A lone phenylalanine sits on a strand beside a helix in our target, a head-tail adaptor protein from Streptomyces. The binder is a 124-residue nanobody, numbered sequentially along its chain rather than by an antibody scheme. All structures and binding outcomes here are computed, not measured.

Target: MGTERVWAYRVEEPHGSHGWRPHGGPSHRWRGRVTTESRSEDAKYVAALVTTDLVTEWKVNGVSEQHVRVIVWAGEEGTGPEDAVFTLEIRPNVDGK

Starting binder: QVQLQESGGGLVQAGESLRLSCAASGGTSSLETMGWFRQAPGKEREFVASILLRINVYYAMDFVKGRFTISRDNSKNTLYLQMNSLKPEDTAVYYCAADKRPSFSDDDEDFDYWGQGTQVTVSS

Folding the sequences together gives this model.
């Protein structure tokens, strides 16, 4: 019926002048794996789920919008956007991107 | 039953602006994504831009950046597409689409609900 697939993801925040580091501090809470069961549930779906959960948590906790990127890999977690299947960058005051 | 109704299309000259609206009604609390697609004569329907409704995060194709802006009015369940600096190649039927899943998909098969479309014609 469906096609089961595993996705790895990591949310990162800016660090230094051009670098990135895992978002959420030492707990590594915004990285992990998601298993999907249908073709329509691909990397873009996983990125949207992670983004929705992240921003919802910010709103619930009264935290201002933050500059982050959400990176999704097929299967195992990779190095960064260069080996990812989908990357979304979220910037405060984004209009159209 | 979710219903989407587009408006605001018409005939304009190249370089002019146009604002499309999409009014959503009927069971709209279940929607997680809304967006715009367009279909030019003889071409496949293509994604323009979308928004995750719960968090107002936008996603758009490169060809719209700097010219088109997607936005919404939460109080009226209305999605907008502001189109500036229009070109003849923007001539198309513009469709409002929605889905119950949050997604950054650009595939029309991933959207369950559709409006009837509004024609935009840009003359040179």
């Amino acid at each position: 019926m469906g096609t089961e697939r595993v996705w790895a993801y990591r949310v990162e925040e800016p660090h230094g002048s051009h670098g990135w580091r895992p978002h959420g501090g030492p707990s590594h809470r915004w990285r992990g794996r998601v298993t999907t069961e249908s073709r329509s549930e691909d990397a873009k779906y996983v990125a949207a789920l992670v983004t929705t959960d992240l921003v919802t948590e910010w709103k619930v906790n009264g935290v201002s919008e933050q500059h982050v990127r959400v990176i999704v890999w097929a299967g195992e977690e990779g190095t960064g956007p260069e080996d990812a299947v989908f990357t979304l960058e979220i910037r405060p005051n984004v209009d159209g991107k | 039953q979710v219903q989407l109704q587009e408006s605001g299309g018409g005939l304009v000259q190249a370089g002019e602006s146009l604002r499309l609206s999409c009014a959503a009604s009927g069971g709209t609390s279940s929607l997680e994504t809304m967006g715009w697609f367009r279909q030019a004569p003889g071409k496949e329907r293509e994604f323009v831009a979308s928004i995750l409704l719960r968090i107002n995060v936008y996603y758009a194709m490169d060809f719209v950046k700097g010219r088109f802006t997607i936005s919404r009015d939460n109080s009226k369940n209305t999605l907008y597409l502001q189109m500036n600096s229009l070109k003849p190649e923007d001539t198309a039927v513009y469709y409002c689409a929605a889905d119950k899943r949050p997604s950054f998909s650009d595939d029309d098969e991933d959207f369950d609900y559709w409006g009837q479309g509004t024609q935009v014609t840009v003359s040179s």

The binder starts with its CDR2 and CDR3 loops against the target's helix, Lys44 to Lys59, and reaches the target's strand residues Phe86 and Leu88. Each round makes replacements in the incumbent, the best binder so far.

## Round 1: position 106

Problem: Would Asp106Thr bind less well than the starting design?

Solution: No, it is predicted to bind better, and becomes the incumbent. In CDR3, aspartate forms a salt bridge with target Lys44, which threonine only brushes. Elsewhere, the binder's Ile55 gains a backbone hydrogen bond to target Lys59, its Tyr59 meets target Leu88, and its Pro102 meets target Tyr45. These gains may outweigh the lost bridge.

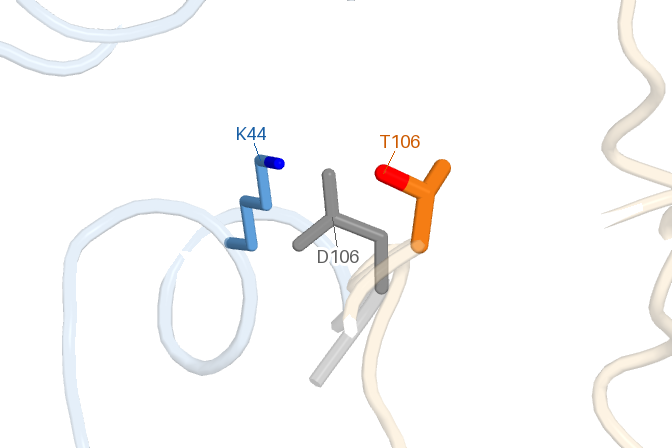
Asp106Thr beside target Lys44, with the old side chain gray, the new one orange and target residues blue. Only one of the repeated predictions is pictured each time, with dashes for its possible hydrogen bonds; a bond that most other predictions lack is treated as absent in the text.

## Round 2: position 104

Problem: Does Phe104Gln reduce affinity?

Solution: Yes, predicted affinity falls sharply. The CDR3 phenylalanine lies against target Ala47, Ala48, Thr51, Phe86 and Leu88, bridging helix and strand. Glutamine yields no reliable pose, probably because a flexible, polar amide suits this largely nonpolar patch poorly.

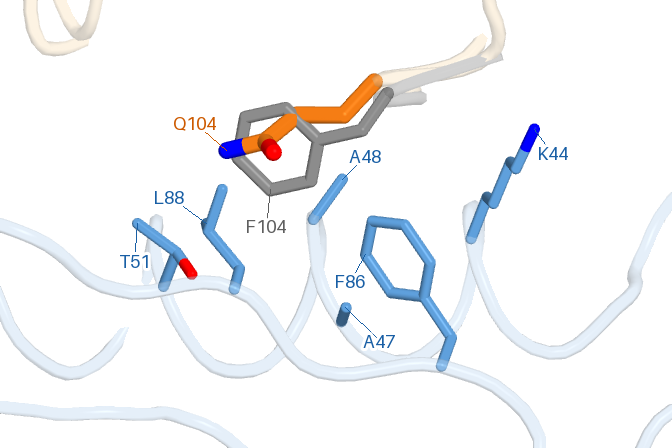
Phe104Gln, overlaid on the earlier pose, near target Ala47, Phe86 and Leu88.

## Round 3: positions 101 and 106

Problem: What is your call on Arg101Val + Thr106Asp: keep, cut or indifferent?

Solution: Indifferent; predicted binding is about level, so the incumbent stays. In CDR3, valine keeps arginine's packing on target Tyr45 but cannot hydrogen-bond to target Ser40. Aspartate restores the bridge to target Lys44. The effects may cancel, or both may be small.

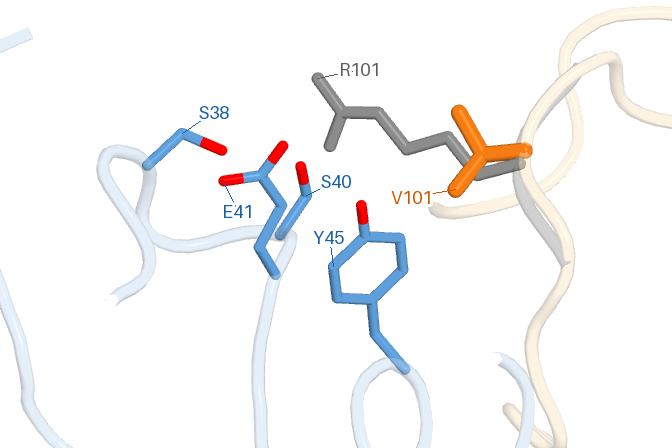
Arg101Val near target Ser40 and Tyr45.

## Round 4: positions 58 and 102

Problem: How would you summarise the effect of Tyr58Asn + Pro102Tyr?

Solution: Greatly reduced binding is predicted. CDR2 position 58 has no steady contact either way. At 102, proline's packing on target Tyr45 and Leu49 gives way to tyrosine's packing on Ala48 and hydrogen bond to Thr52. The binder shifts, losing its hydrogen bonds to target Ser40 and Lys59 and its Arg101 contact with target Tyr45. The ring may be too bulky here.

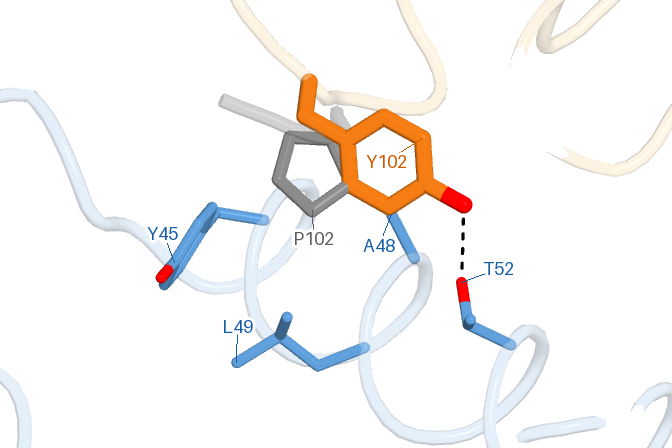
Pro102Tyr near target Tyr45, Ala48, Leu49 and Thr52.

## Round 5: positions 55 and 102

Problem: Would Ile55Gln + Pro102Tyr bind less well than the incumbent?

Solution: Yes, far less well in the prediction, with no dependable pose. CDR2's Ile55 covers target Thr51, Thr52 and Val55, which a polar side chain may do poorly. But Tyr102 again displaces proline, so we cannot single out glutamine.

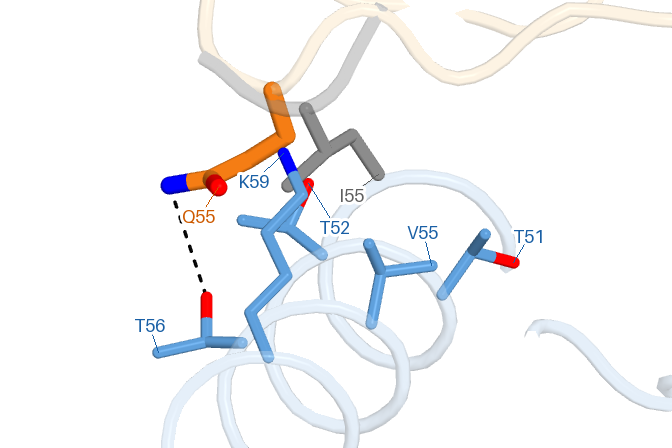
Ile55Gln near target Thr51, Thr52 and Val55.

## Round 6: positions 59 and 103

Problem: Does Tyr59His + Ser103Gly reduce affinity?

Solution: Yes, expected affinity drops steeply, and the binder's placement becomes uncertain. CDR2's Tyr59 rests on target Leu88, while CDR3's Ser103 grazes target Lys44, Tyr45 and Ala48. Histidine offers less nonpolar surface and glycine may loosen the loop; either could matter.

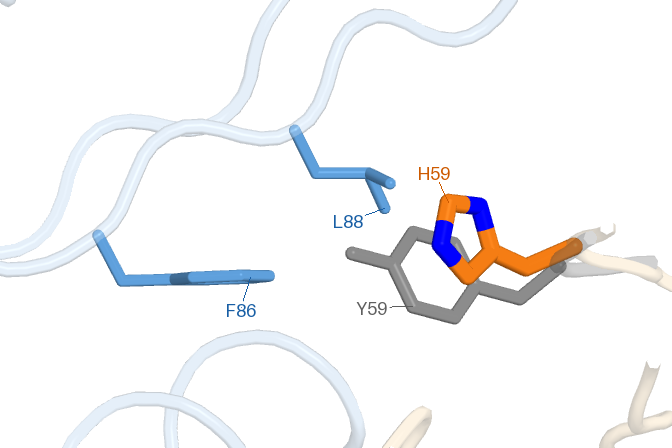
Tyr59His, overlaid on the earlier pose, near target Phe86 and Leu88.

## Round 7: positions 104 and 106

Problem: Do we keep Phe104Tyr + Thr106Leu, cut it, or shrug?

Solution: Cut; modelled binding is much worse, without a convincing pose. Tyrosine's hydroxyl may find no room or partner where phenylalanine packs. Leucine also puts a greasy side chain near target Lys44, so the cause is unresolved.

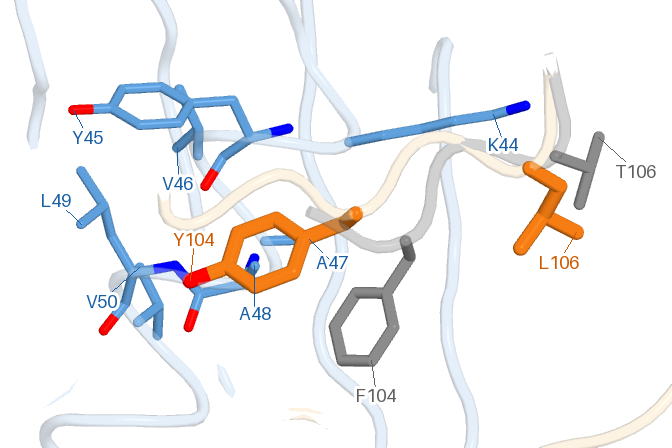
Phe104Tyr + Thr106Leu, overlaid on the earlier pose, along target Lys44 to Val50.

## Round 8: positions 99 and 102

Problem: What does Asp99Ser + Pro102Leu do to binding?

Solution: Enhanced binding is predicted, and both replacements enter the incumbent. CDR3 position 99 has no steady contact before or after. Leu102 covers target Ala48 and Leu49, where proline covered Tyr45 and Leu49. The binder's Arg101 loses its hydrogen bond to target Ser40 and its packing on Tyr45. Leucine plausibly fits this nonpolar stretch well, though serine could help indirectly.

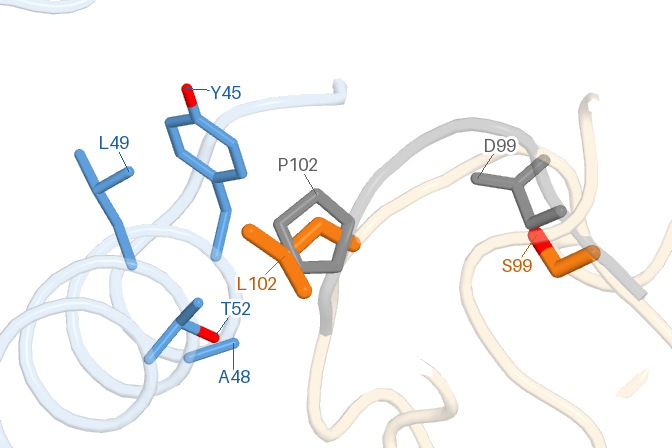
Asp99Ser + Pro102Leu, with target Tyr45, Ala48 and Leu49.

## Round 9: positions 52 and 101

Problem: Would Leu52Trp + Arg101Ser bind less well than the incumbent?

Solution: Yes, it is expected to bind far less well, and no trustworthy pose emerges. CDR2's Leu52 sits on target Ala48, whereas Arg101 now only skims target Ser40. Crowding by tryptophan is a plausible but unisolated cause.

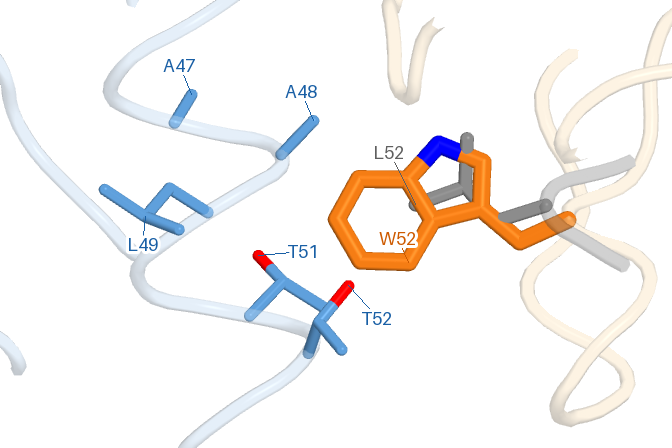
Leu52Trp, overlaid on the earlier pose, near target Ala48 and Thr52.

## Round 10: positions 59 and 105

Problem: Does Tyr59Ala + Ser105Trp reduce affinity?

Solution: Yes, computed affinity falls greatly. Tyr59 now packs on target Phe86 and Leu88, but alanine scarcely reaches Leu88. In CDR3, tryptophan trades a glancing contact with target Lys44 for one with Ser40. The incumbent's backbone hydrogen bond between binder Phe104 and target Lys44 also disappears. Lost strand coverage and a disturbed loop may both contribute.

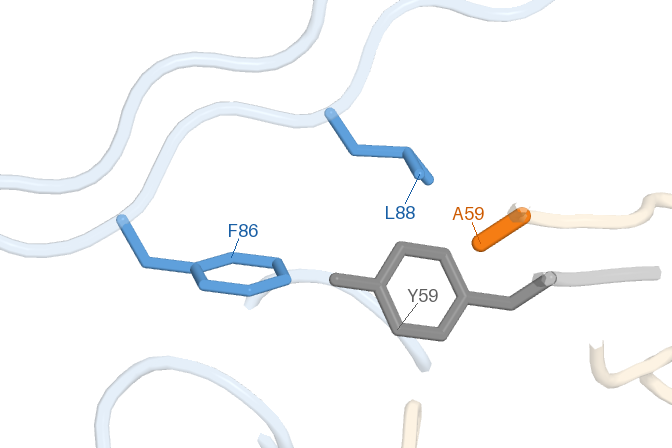
Tyr59Ala near target Phe86 and Leu88.

## Round 11: positions 54 and 104

Problem: Is Arg54Gly + Phe104Leu a keep, a cut or a toss-up?

Solution: A cut; predicted binding worsens greatly and the pose is unresolved. CDR2's Arg54 only grazes target Thr52 and Lys59. Leucine stays nonpolar but may not span helix and strand as phenylalanine does, though glycine could also unsettle CDR2.

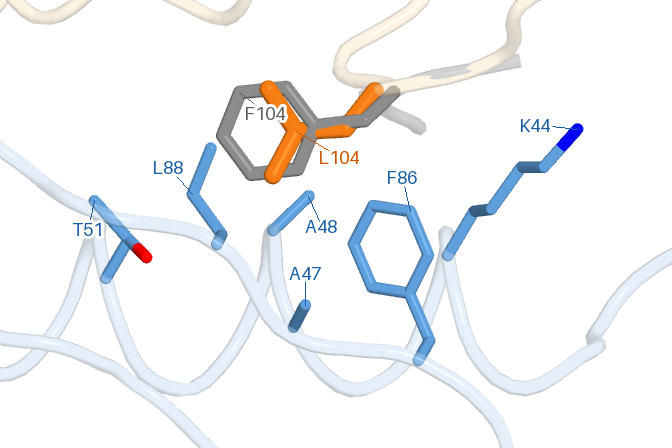
Phe104Leu near target Ala47, Thr51, Phe86 and Leu88.

## Round 12: positions 55 and 58

Problem: How would you sum up Ile55Val + Tyr58Ser?

Solution: Binding is predicted to improve, and the pair joins the incumbent. The shorter valine keeps contact with target Thr52 and Val55 but gives up Thr51. Serine lightly touches target Leu88, where tyrosine had no steady contact. Smaller residues may let CDR2 settle better, but the contacts do not clearly explain the gain.

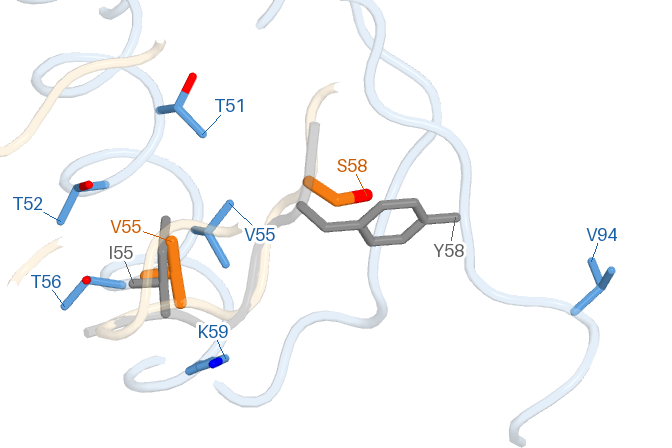
Ile55Val + Tyr58Ser, with target Thr51, Thr52 and Val55.

## Round 13: positions 52 and 104

Problem: Would Leu52Ala + Phe104Val bind less well than the incumbent?

Solution: Yes, the prediction is far weaker, with no credible pose. Both original side chains pack on target Ala48, and shrinking them together probably leaves a gap over the helix.

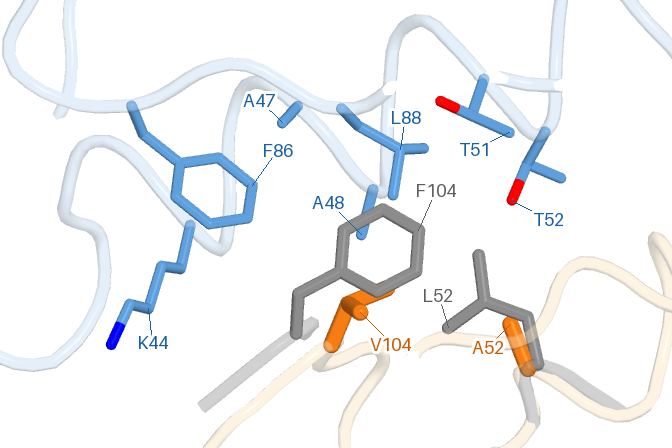
Leu52Ala + Phe104Val, overlaid on the earlier pose, near target Ala48, Phe86 and Leu88.

## Round 14: positions 57 and 104

Problem: Does Val57Ile + Phe104Tyr reduce affinity?

Solution: Yes, modelled affinity drops heavily. CDR2's Val57 packs on target Thr51 and Ile90; in the shifted pose, isoleucine merely brushes Leu88. Tyr104 retains only target Ala48. Together with round 7, this casts suspicion on the hydroxyl, though neither round tests it alone.

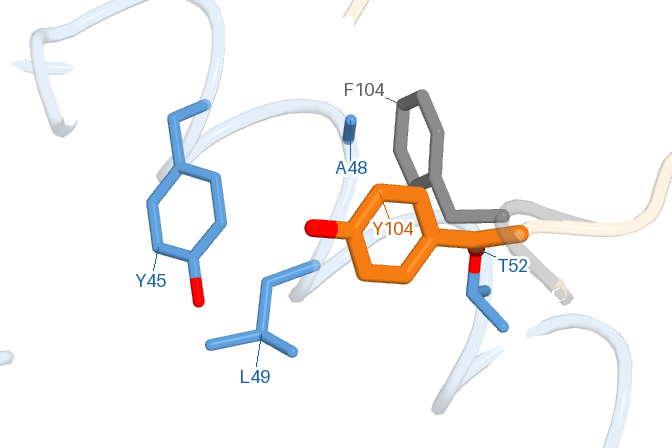
Phe104Tyr near target Ala48 and Leu49, with the old binder laid onto the new pose.

## Round 15: position 104

Problem: On the present incumbent, do we keep Phe104Gln, cut it, or call it even?

Solution: Cut; predicted binding is again far worse, without a reliable pose. The replacements adopted since round 2 apparently cannot make up for the ring's packing on helix and strand.

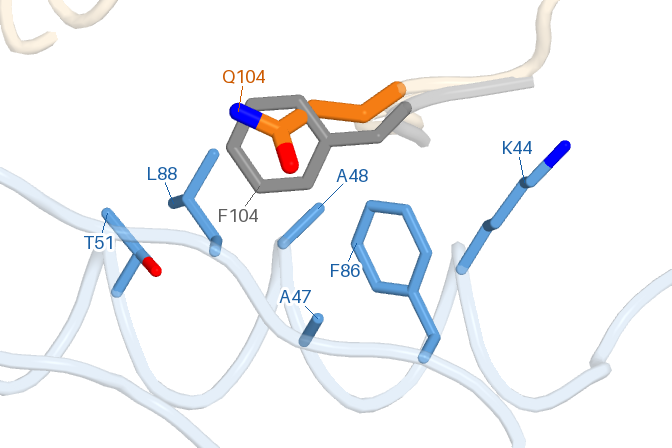
Phe104Gln, overlaid on the earlier pose, near target Lys44, Phe86 and Leu88.

## Round 16: position 104

Problem: What is the binding consequence of Phe104Thr?

Solution: Much reduced binding is expected. Threonine keeps only target Ala48, losing the strand contacts and the backbone bond to Lys44. The binder shifts, parting its Tyr59 from target Phe86 and its Leu102 from target Leu49. The phenylalanine therefore seems to position its neighbours too.

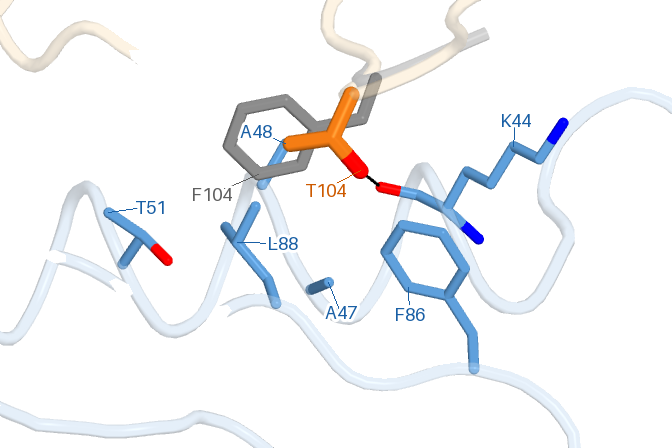
Phe104Thr near target Ala48, Phe86 and Leu88.

## Round 17: positions 59 and 101

Problem: Would Tyr59Gly + Arg101Ile bind less well than the incumbent?

Solution: Yes, far less well by prediction, and the pose is uncertain. Glycine removes the ring covering target Phe86 and Leu88, while Arg101 has only a faint contact with target Ser40 to lose. The missing ring is the likelier cause, though position 59 never changes alone.

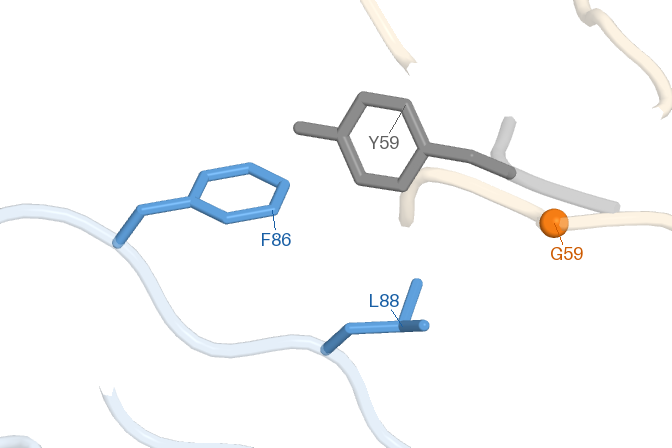
Tyr59Gly, overlaid on the earlier pose, near target Phe86 and Leu88.

## What the target wants

The best design comes from round 12 and carries Ile55Val + Tyr58Ser + Asp99Ser + Pro102Leu + Asp106Thr. It has a confidently modelled interface and is predicted to bind far better than the start.

Final binder: QVQLQESGGGLVQAGESLRLSCAASGGTSSLETMGWFRQAPGKEREFVASILLRVNVSYAMDFVKGRFTISRDNSKNTLYLQMNSLKPEDTAVYYCAASKRLSFSTDDEDFDYWGQGTQVTVSS

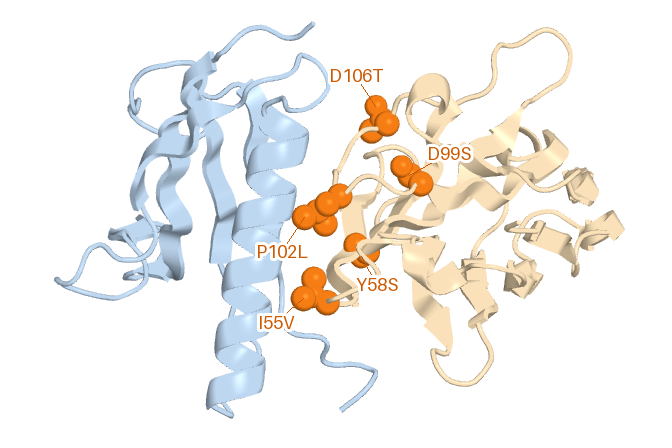
The final complex, with the target pale blue, the binder pale orange and the changed side chains as orange spheres.

The predictions favor close, largely nonpolar packing across the target's helix and strand. Binder Phe104 is central, touching target Lys44, Ala47, Ala48, Thr51, Phe86 and Leu88, with a backbone hydrogen bond to Lys44. Binder Tyr59 adds a second ring over the strand.

Around these, the favored design uses moderate aliphatic side chains: Leu52 on target Ala48, Leu102 on target Ala48 and Leu49, Val55 on target Thr52 and Val55, and Val57 on target Thr51 and Ile90. Binder Arg54 also rests on target Thr52. The salt bridge to target Lys44 and the hydrogen bond to target Ser40 appear dispensable.

Above all, the predictions argue against polar substitutes for Phe104. On evidence from paired replacements, they also disfavor tyrosine or aliphatic residues at 104, shrinking Tyr59, tyrosine at 102, and a much larger or smaller side chain at 52.